Substitutions in a nanobody designed against an integrase

The target was an integrase from an Acidobacteriota bacterium, possibly a single domain of it.

Target sequence: MKERKSVPRKEKLSKELLRLKKKTSWSWERVCHEFHRVMGHEGPSDTTLFRYAKGKGKRPNVVIERYVREAIRKITVELSEKQKRKA

Starting nanobody, numbered sequentially along the chain: QVQLQESGGGLVQPGGSLRLSCAASGSLSNQRYVGWYRQVPGKERELVATISSSGRTIFADSARGRFTISRGNAKNTVYLQMNNLKPEDTAVYYCWSIERGPGGRSTWGQGTQVTVSS

Predicted complex (target, then binder):
């Protein structure tokens, strides 16, 4: 009988946002613009993204969280592909 | 959904200037941001500059100090003044905007070629 596998822990949204910000050196306004670009539709404002990155207050609802995580994923893929071209 | 049409691209020598125009088919007051991205073949589109409905601007580091962005709301047009152009500014320049409000959709123009070469 196989041991039950633990569900992978989702990284906190605040940590993912801060990692992206550090990797890119973008302002929160720039992060917001790039999220809108890759998602094709509006999401949280730059002020809201800053608040999520601080980890204070209420967490985003599931729809907003999915938007932010998907935007981060898309940008991360783009940055990885850009690094391969430089290598 | 707004439609965007770029104009003003062309061939220019290093150190030269160009002014790009982006005409919108509807009111720019319905757009949260309007601005410019550029793309070199085989690479991702990258930010150049955007301007918000309140007039706040964002520039990529490569554009800061050389480019300015402005809007003529009465003409539903956004302008990108590009000065001191360099060969690395060669790209297709795309106008981009995003609608105000929840679920607002983004729109791309068709692009205008800018070539900076001797």
């Amino acid at each position: 009988m196989k041991e039950r596998k633990s569900v992978p822990r989702k990284e906190k949204l605040s940590k993912e946002l801060l990692r992206l910000k550090k990797k890119t050196s973008w302002s929160w306004e720039r992060v917001c613009h790039e999220f809108h670009r890759v998602m094709g539709h509006e999401g949280p404002s730059d002020t809201t993204l800053f608040r999520y990155a601080k980890g204070k207050g209420k967490r985003p609802n599931v729809v907003i969280e999915r938007y932010v995580r998907e935007a981060i994923r898309k940008i991360t893929v783009e940055l990885s592909e850009k690094q391969k071209r430089k290598a | 959904q707004v439609q965007l049409q770029e104009s003003g691209g062309g061939l220019v020598q290093p150190g030269g200037s160009l002014r790009l125009s982006c005409a919108a088919s509807g009111s720019l007051s319905n757009q949260r941001y309007v601005g410019w991205y550029r793309q070199v073949p085989g690479k991702e589109r990258e930010l150049v500059a955007t301007i918000s409905s309140s007039g706040r601007t964002i520039f990529a580091d490569s554009a800061r100090g050389r480019f300015t962005i402005s809007r003529g709301n009465a003409k539903n047009t956004v302008y990108l003044q590009m000065n001191n152009l360099k060969p690395e500014d060669t790209a297709v320049y795309y106008c981009w905007s995003i609608e105000r409000g929840p679920g607002g959709r983004s729109t791309w123009g068709q692009g205008t070629q800018v070539t900076v070469s001797s």

All structures and effects on binding described here were computed predictions, not measurements.

The Y33F variant's affinity was estimated to be close to that of the starting parent sequence, so it was not kept. Tyr33, in the binder's CDR1, had rested against target His33. Phenylalanine preserved this contact and also reached target Cys32, while the backbone of binder Gly42 lost its hydrogen bond to target Arg85. The tyrosine hydroxyl seemed dispensable in this setting.

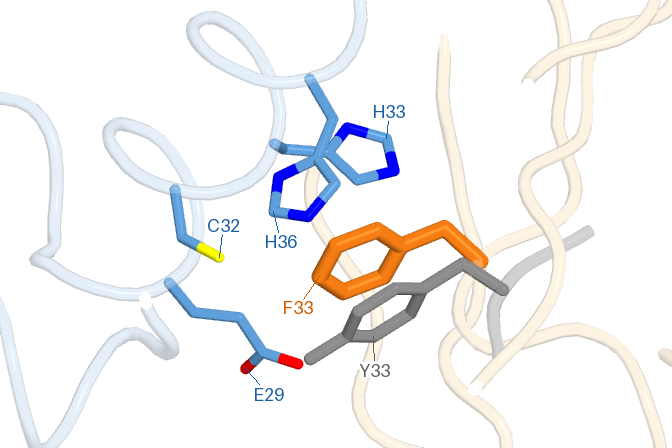
Y33F near target Cys32, His33 and His36, with the old side chain gray, the new one orange and target residues blue. Here and below, any dashes link polar atoms that lie close in one sampled model; some don't hold up in repeat predictions, and the text doesn't count them.

With Y33S, E99H and R105Q together, the predicted strength of binding persisted, and the parent sequence stayed in place. Ser33 still met target His33 and hydrogen-bonded to it, perhaps making up for the missing ring. In CDR3, position 99 only grazed target Glu42, and position 105 target Gly40 and His41, both before and after. Binder Gly42 again lost its bond to target Arg85.

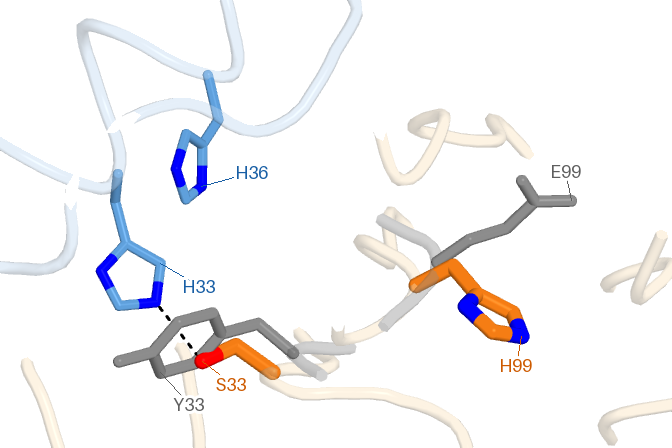
Y33S and E99H, with target His33 and His36.

Following Y33K, R100L and G103R, the modelled complex showed impaired binding, and the set was dropped. In the parent sequence, Tyr33 lay on target His33, while Arg100 and Gly103 skimmed the target loop around Glu42. The variant could not be placed reliably. A charged lysine may have suited the histidine surface poorly, but its effect could not be separated from the others.

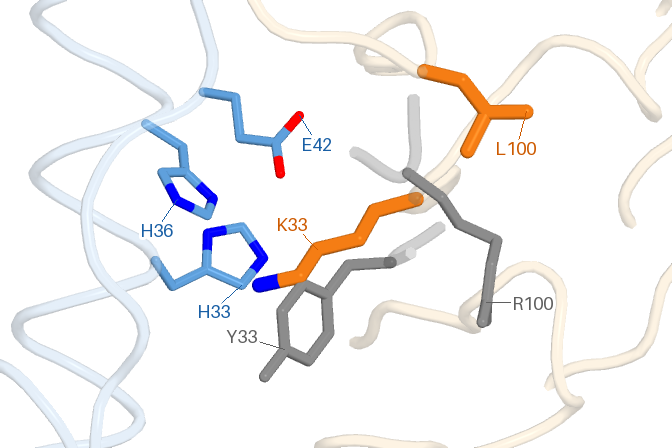
Y33K and R100L, with target His33, His36 and Glu42.

The G103H variant's affinity was estimated to be similar to that of the parent sequence, which was retained. Gly103 had only brushed target His41 and Glu42, and the histidine found no consistent partner. This part of CDR3 apparently had room for a larger residue but offered it little to hold.

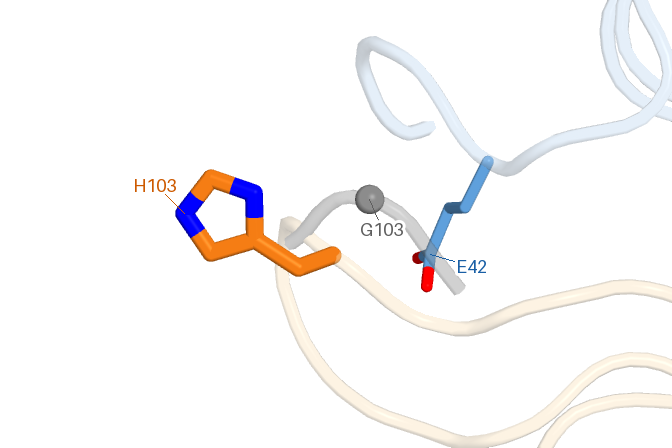
G103H, with target Glu42.

For the G104R variant, the computed strength of binding held steady, and the substitution was not adopted. Binder Gly104 made a main-chain hydrogen bond to the main chain of target Glu42, and Arg104 did the same. Such a bond requires no particular side chain, and the arginine formed no salt bridge with the glutamate.

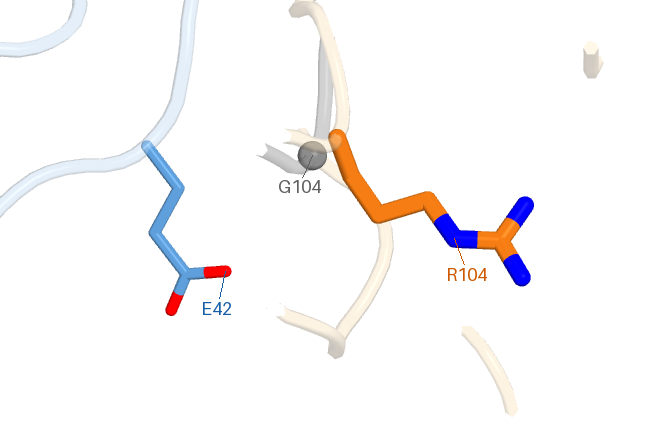
G104R, with target Glu42.

Following I98G, the complex was predicted to show improved binding, and this variant became the parent sequence. Ile98, in CDR3, had nestled against target His36, His41 and Glu42, whereas glycine kept only a faint contact with His36. The lost packing did not explain the gain. Glycine may have let the loop settle differently, though that is conjecture.

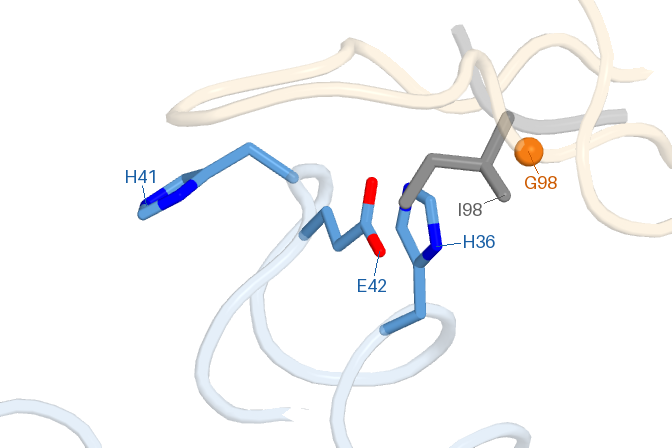
I98G, with target His36, His41 and Glu42.

With Y33F, T50N and G98I, affinity was estimated to be far higher than that of the parent sequence, and all three were carried forward. Phe33 spread across target Cys32, His33 and His36, where tyrosine had met only His33. Asn50, in CDR2, both touched and hydrogen-bonded to target His33, as threonine had. The restored Ile98 lay against target His36 and His41, while hydrogen bonds from binder Gly104 to target Glu42 and from the binder's Ser106 side chain to target Gly40 disappeared.

Because G98I was a reversion, this design differed from the neutral Y33F variant only by T50N. That pointed to Asn50 as the decisive difference, at least alongside Phe33. Its amide may have met the imidazole at a better distance or angle than the threonine hydroxyl did.

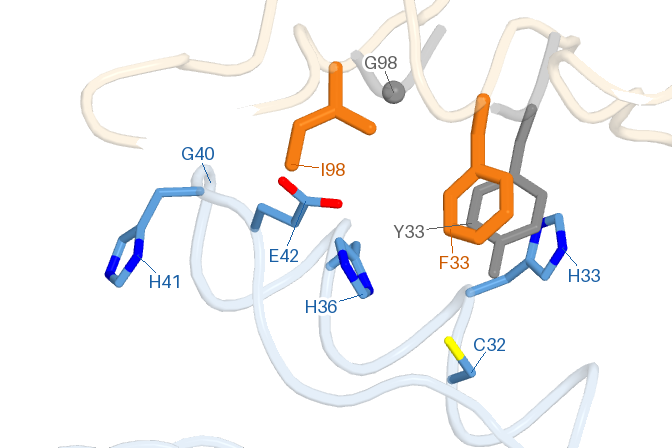
Y33F and G98I, with target Cys32, His33, His36 and His41.

For the N50D variant, the predicted strength of binding shrank sharply, so Asn50 stayed. Its hydrogen bond and packing with target His33 gave way to a complex with no dependable arrangement. Aspartate has nearly the shape of asparagine, but it is charged and its side chain cannot ordinarily donate a hydrogen bond. As threonine had also been accommodated, the site seemed to prefer a neutral polar group.

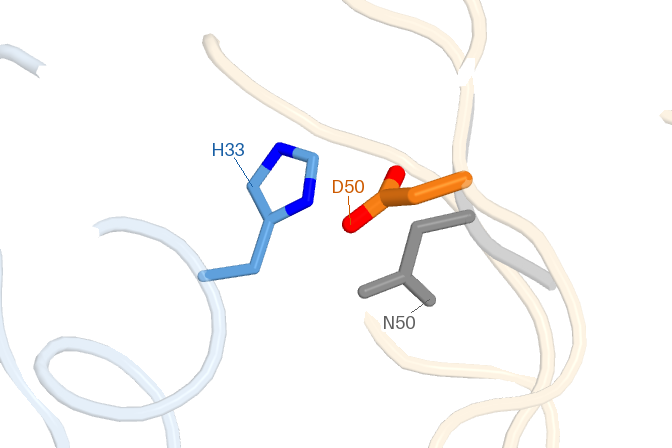
N50D, with target His33.

Following F33Y, I58V and R105S, modelled binding was severely impaired, and the variant was discarded. Phe33 had covered target Cys32, His33 and His36, and Ile58 in CDR2 had leaned on Glu29, Arg30 and His33 of the same helix. Arg105 was peripheral. No trustworthy binding mode emerged. Adding a hydroxyl and shortening the isoleucine could each have disturbed the fit on this helix, but neither was tested alone here.

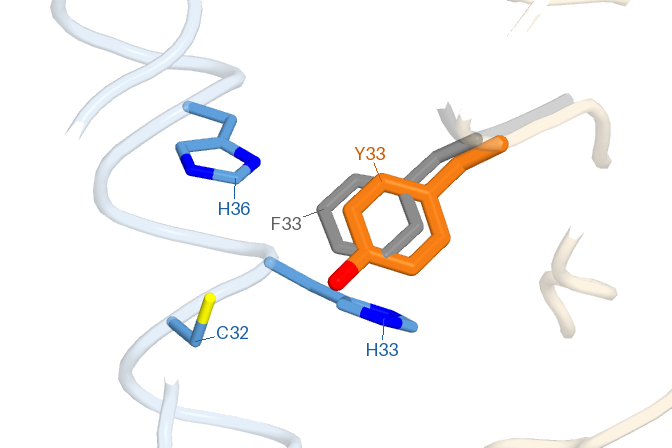
F33Y, with target Cys32, His33 and His36.

The affinity of the F33Y, I58L and S106A variant was estimated to be far below that of the parent sequence, and it too was dropped. Tyr33 lost target Cys32 and His33 and merely brushed His36. Leu58 kept target Glu29 and His33 but lost Arg30, and binder Trp96 left target Arg37. Ala106 preserved the packing and main-chain bond with target Gly40, and binder Ile98 and Gly104 regained contact with target Glu42. These gains along the target loop apparently did not make up for a looser hold on the helix, although no single substitution could be blamed.

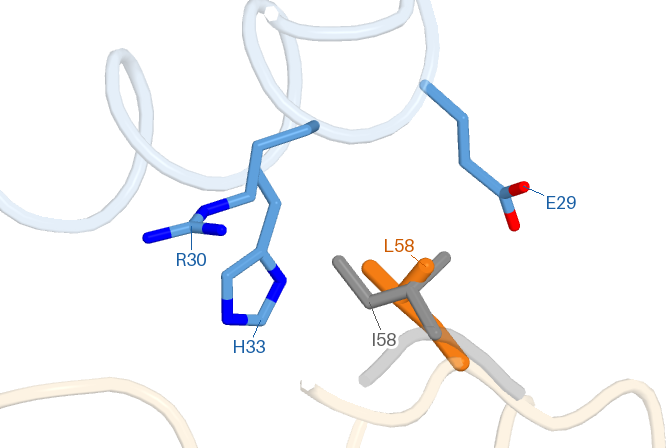
I58L, with target Glu29, Arg30 and His33.

With E99D, R105F and S106G, the computed strength of binding fell steeply, leaving the parent sequence unchanged. Binder Glu99 and Arg105 had hardly touched the target, whereas Ser106 sat against target Gly40 and shared a main-chain hydrogen bond with it. The variant's position on the target was uncertain. Glycine could have made that stretch of CDR3 too mobile, but the other substitutions were also candidates.

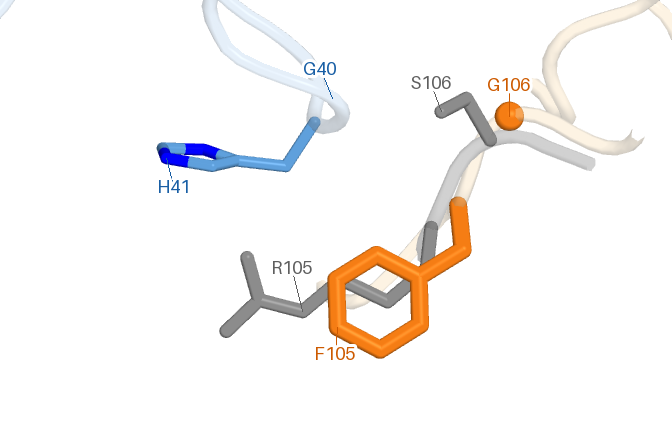
S106G and R105F, with target Gly40 and His41.

Following R56K, the complex was predicted to bind much more weakly, and the arginine was retained. Arg56, in CDR2, formed a salt bridge with target Glu29. Lysine kept the bridge and also lay against the glutamate, while binder Gly104 and Ser106 recovered their lost hydrogen bonds to the target loop. These contacts did not account for the drop. The broad guanidinium group may have paired with the carboxylate better than an amine could.

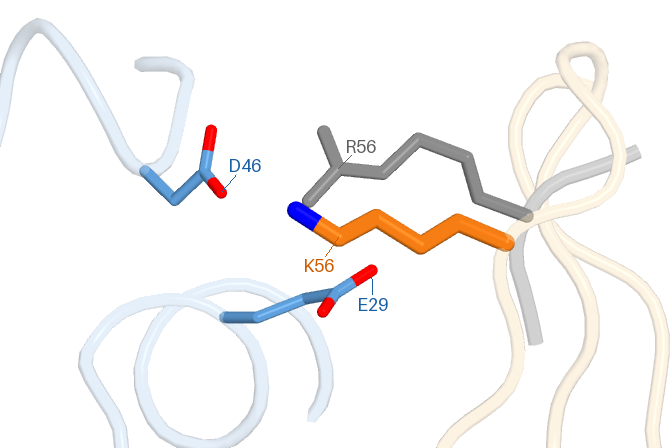
R56K, with target Glu29 and Asp46.

The G104Y variant's affinity was estimated to be much lower than that of the parent sequence, so Gly104 stayed. Both residues made only glancing contact with target Gly40, His41 and Glu42. Elsewhere, binder Arg32 reached target His36, and binder Tyr37 and Trp96 engaged target His33, but binder Glu44 lost its salt bridge to target Arg85. The ring may have shifted the whole nanobody. Bulk alone was an incomplete explanation, since arginine had been tolerated here in the starting design.

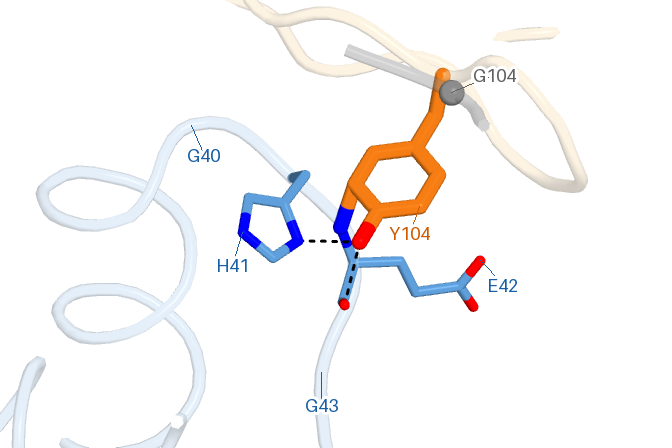
G104Y, with target Gly40, His41, Glu42 and Gly43.

For the R32H, R100Y and R105K variant, the expected strength of binding dropped greatly, and the set was rejected. Arg32, in CDR1, had lain along target Glu42 and formed a salt bridge with it, while binder Arg100 and Arg105 were marginal. The model found no convincing placement. A shorter, mostly neutral histidine would be a poor substitute in that bridge, though the loss belonged to the set as a whole.

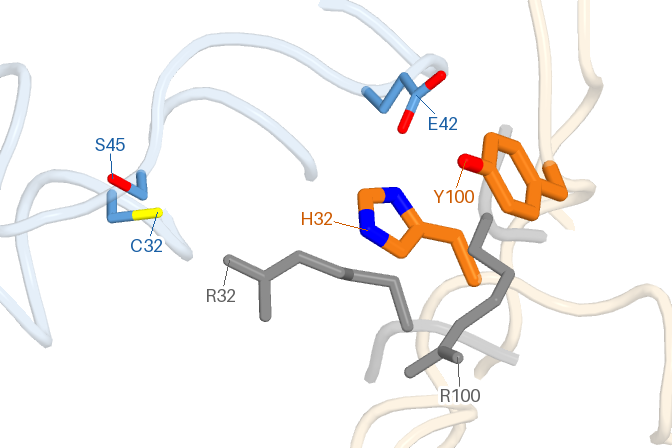
R32H and R100Y, with target Cys32, Glu42 and Ser45.

Following I98P, predicted binding was badly impaired, and Ile98 was kept. The isoleucine had rested on target His36 and His41, but the proline variant adopted no well-defined position. Since glycine had done well here in an earlier background, lost packing was probably not the whole cause. Proline restricts the backbone and removes its amide hydrogen, which may have distorted CDR3.

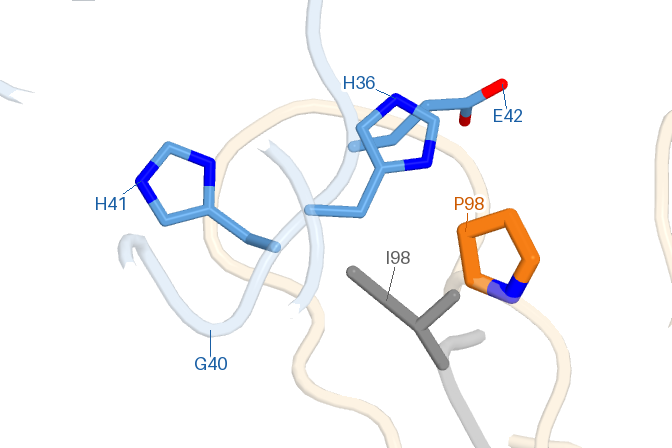
I98P, with target His36, Gly40, His41 and Glu42.

With I58Q, W96H and R105T, affinity was estimated to be far lower than that of the parent sequence, which again stood. Ile58 had covered target Glu29, Arg30 and His33, and Trp96 had lain against target His36 and Arg37, with Arg105 at the fringe. The resulting complex was too uncertain to interpret. Making two hydrophobic contacts on the helix more polar was a plausible cause, but their shares were unknown.

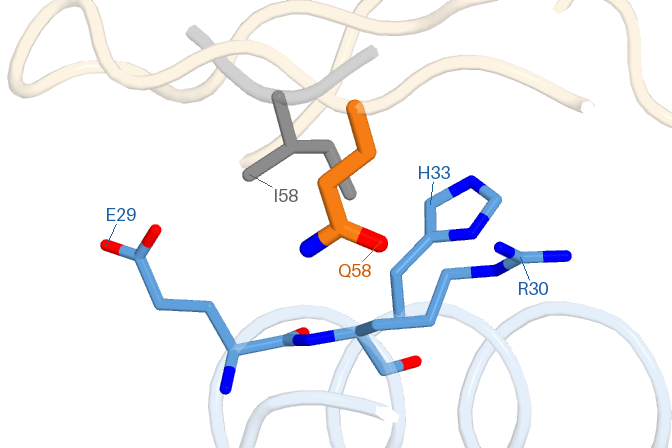
I58Q, with target Glu29, Arg30 and His33.

For the R32N, G101S and R105Y variant, the modelled strength of binding shrank markedly, and none of the substitutions was kept. Binder Arg32 and Gly101 had both held target Glu42, through a salt bridge and a backbone hydrogen bond respectively. No reliable structure of the complex was obtained. Asparagine could not supply the charge, and serine may have altered the CDR3 turn, but the tyrosine might also have been responsible.

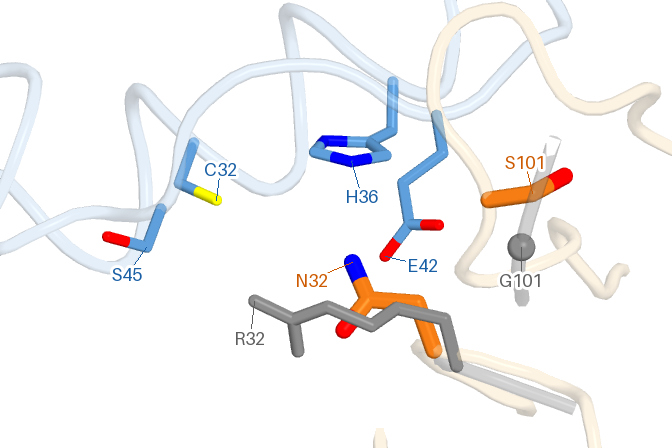
R32N and G101S laid onto the parent sequence's pose, with target Cys32, His36, Glu42 and Ser45.

Following R105Y alone, the complex was predicted to show greatly impaired binding, so Arg105 remained. The arginine had only skirted target Gly40 and His41, whereas tyrosine pressed against His41. Binder Tyr37 and Trp96 gained contacts with target His33, while binder Ile58 lost its own, suggesting that the interface had shifted. This substitution could have sufficed to spoil the previous variant, and it cautioned against assuming that the other substitutions at 105 had been harmless.

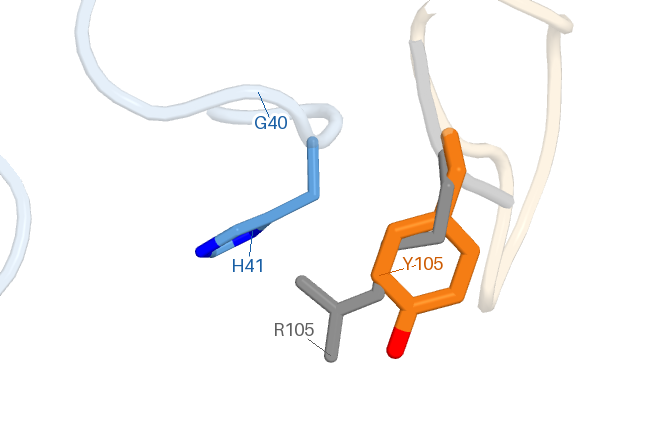
R105Y, with target Gly40 and His41.

The I58H variant's affinity was estimated to be far below that of the parent sequence, and it was not adopted. Isoleucine had fitted against target Glu29, Arg30 and His33, but with histidine the nanobody could not be positioned with any assurance. A flat, polar ring probably matched this patch less well than a branched hydrocarbon. Variants containing valine, leucine or glutamine here had also fared badly, though always alongside other substitutions.

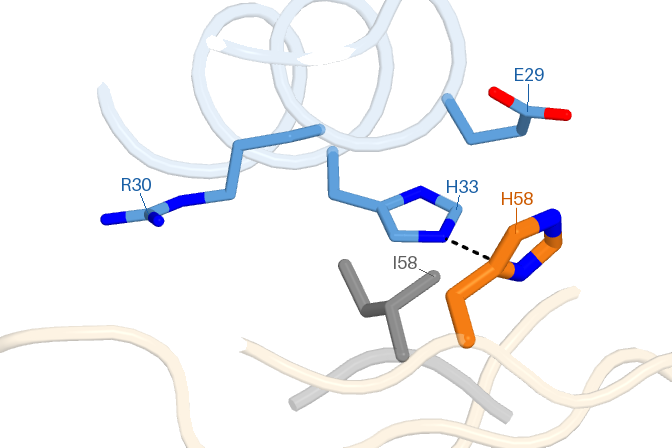
I58H, with target Glu29, Arg30 and His33.

The best design overall came from the Y33F, T50N and G98I variant and differed from the start only by Y33F and T50N. It was predicted to bind far better than the starting nanobody, with moderate confidence in the modelled interface.

Final sequence: QVQLQESGGGLVQPGGSLRLSCAASGSLSNQRFVGWYRQVPGKERELVANISSSGRTIFADSARGRFTISRGNAKNTVYLQMNNLKPEDTAVYYCWSIERGPGGRSTWGQGTQVTVSS

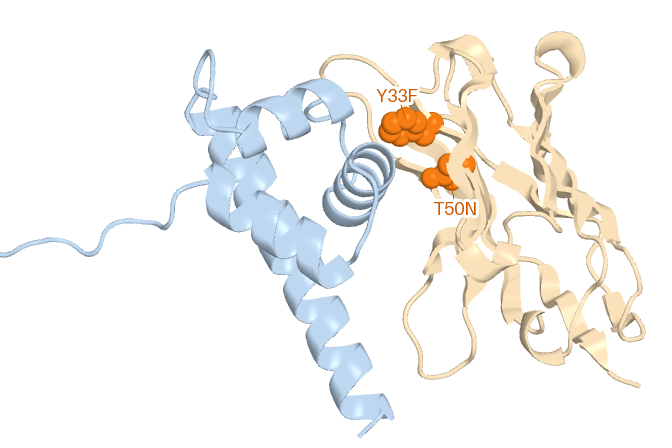
The whole final complex, with the target pale blue, the binder pale orange and the side chains that differ from the start as orange spheres.

The predictions favored a close fit to the target helix from Glu29 to Arg37, centered on His33. On the binder, this meant a neutral hydrogen-bonding asparagine at 50, phenylalanine at 33 across target Cys32, His33 and His36, isoleucine at 58, and arginine at 56 opposite target Glu29. Binder Trp96, Tyr37 and Trp108 gathered around target Arg37, Leu47 met target Arg30, and Gly42 and Glu44 held target Arg85, although none of these was varied alone. Along the target loop, the favored design paired binder Arg32 with Glu42, rested Ile98 on His41 and the neighboring helix, and made backbone hydrogen bonds through Gly101 and Ser106.

The predictions disfavored aspartate at binder position 50, lysine at 56, histidine at 58, proline at 98 and tyrosine at 104 or 105. Extra contacts with the target loop did not reliably improve predicted binding, and even conservative substitutions facing the helix could be costly.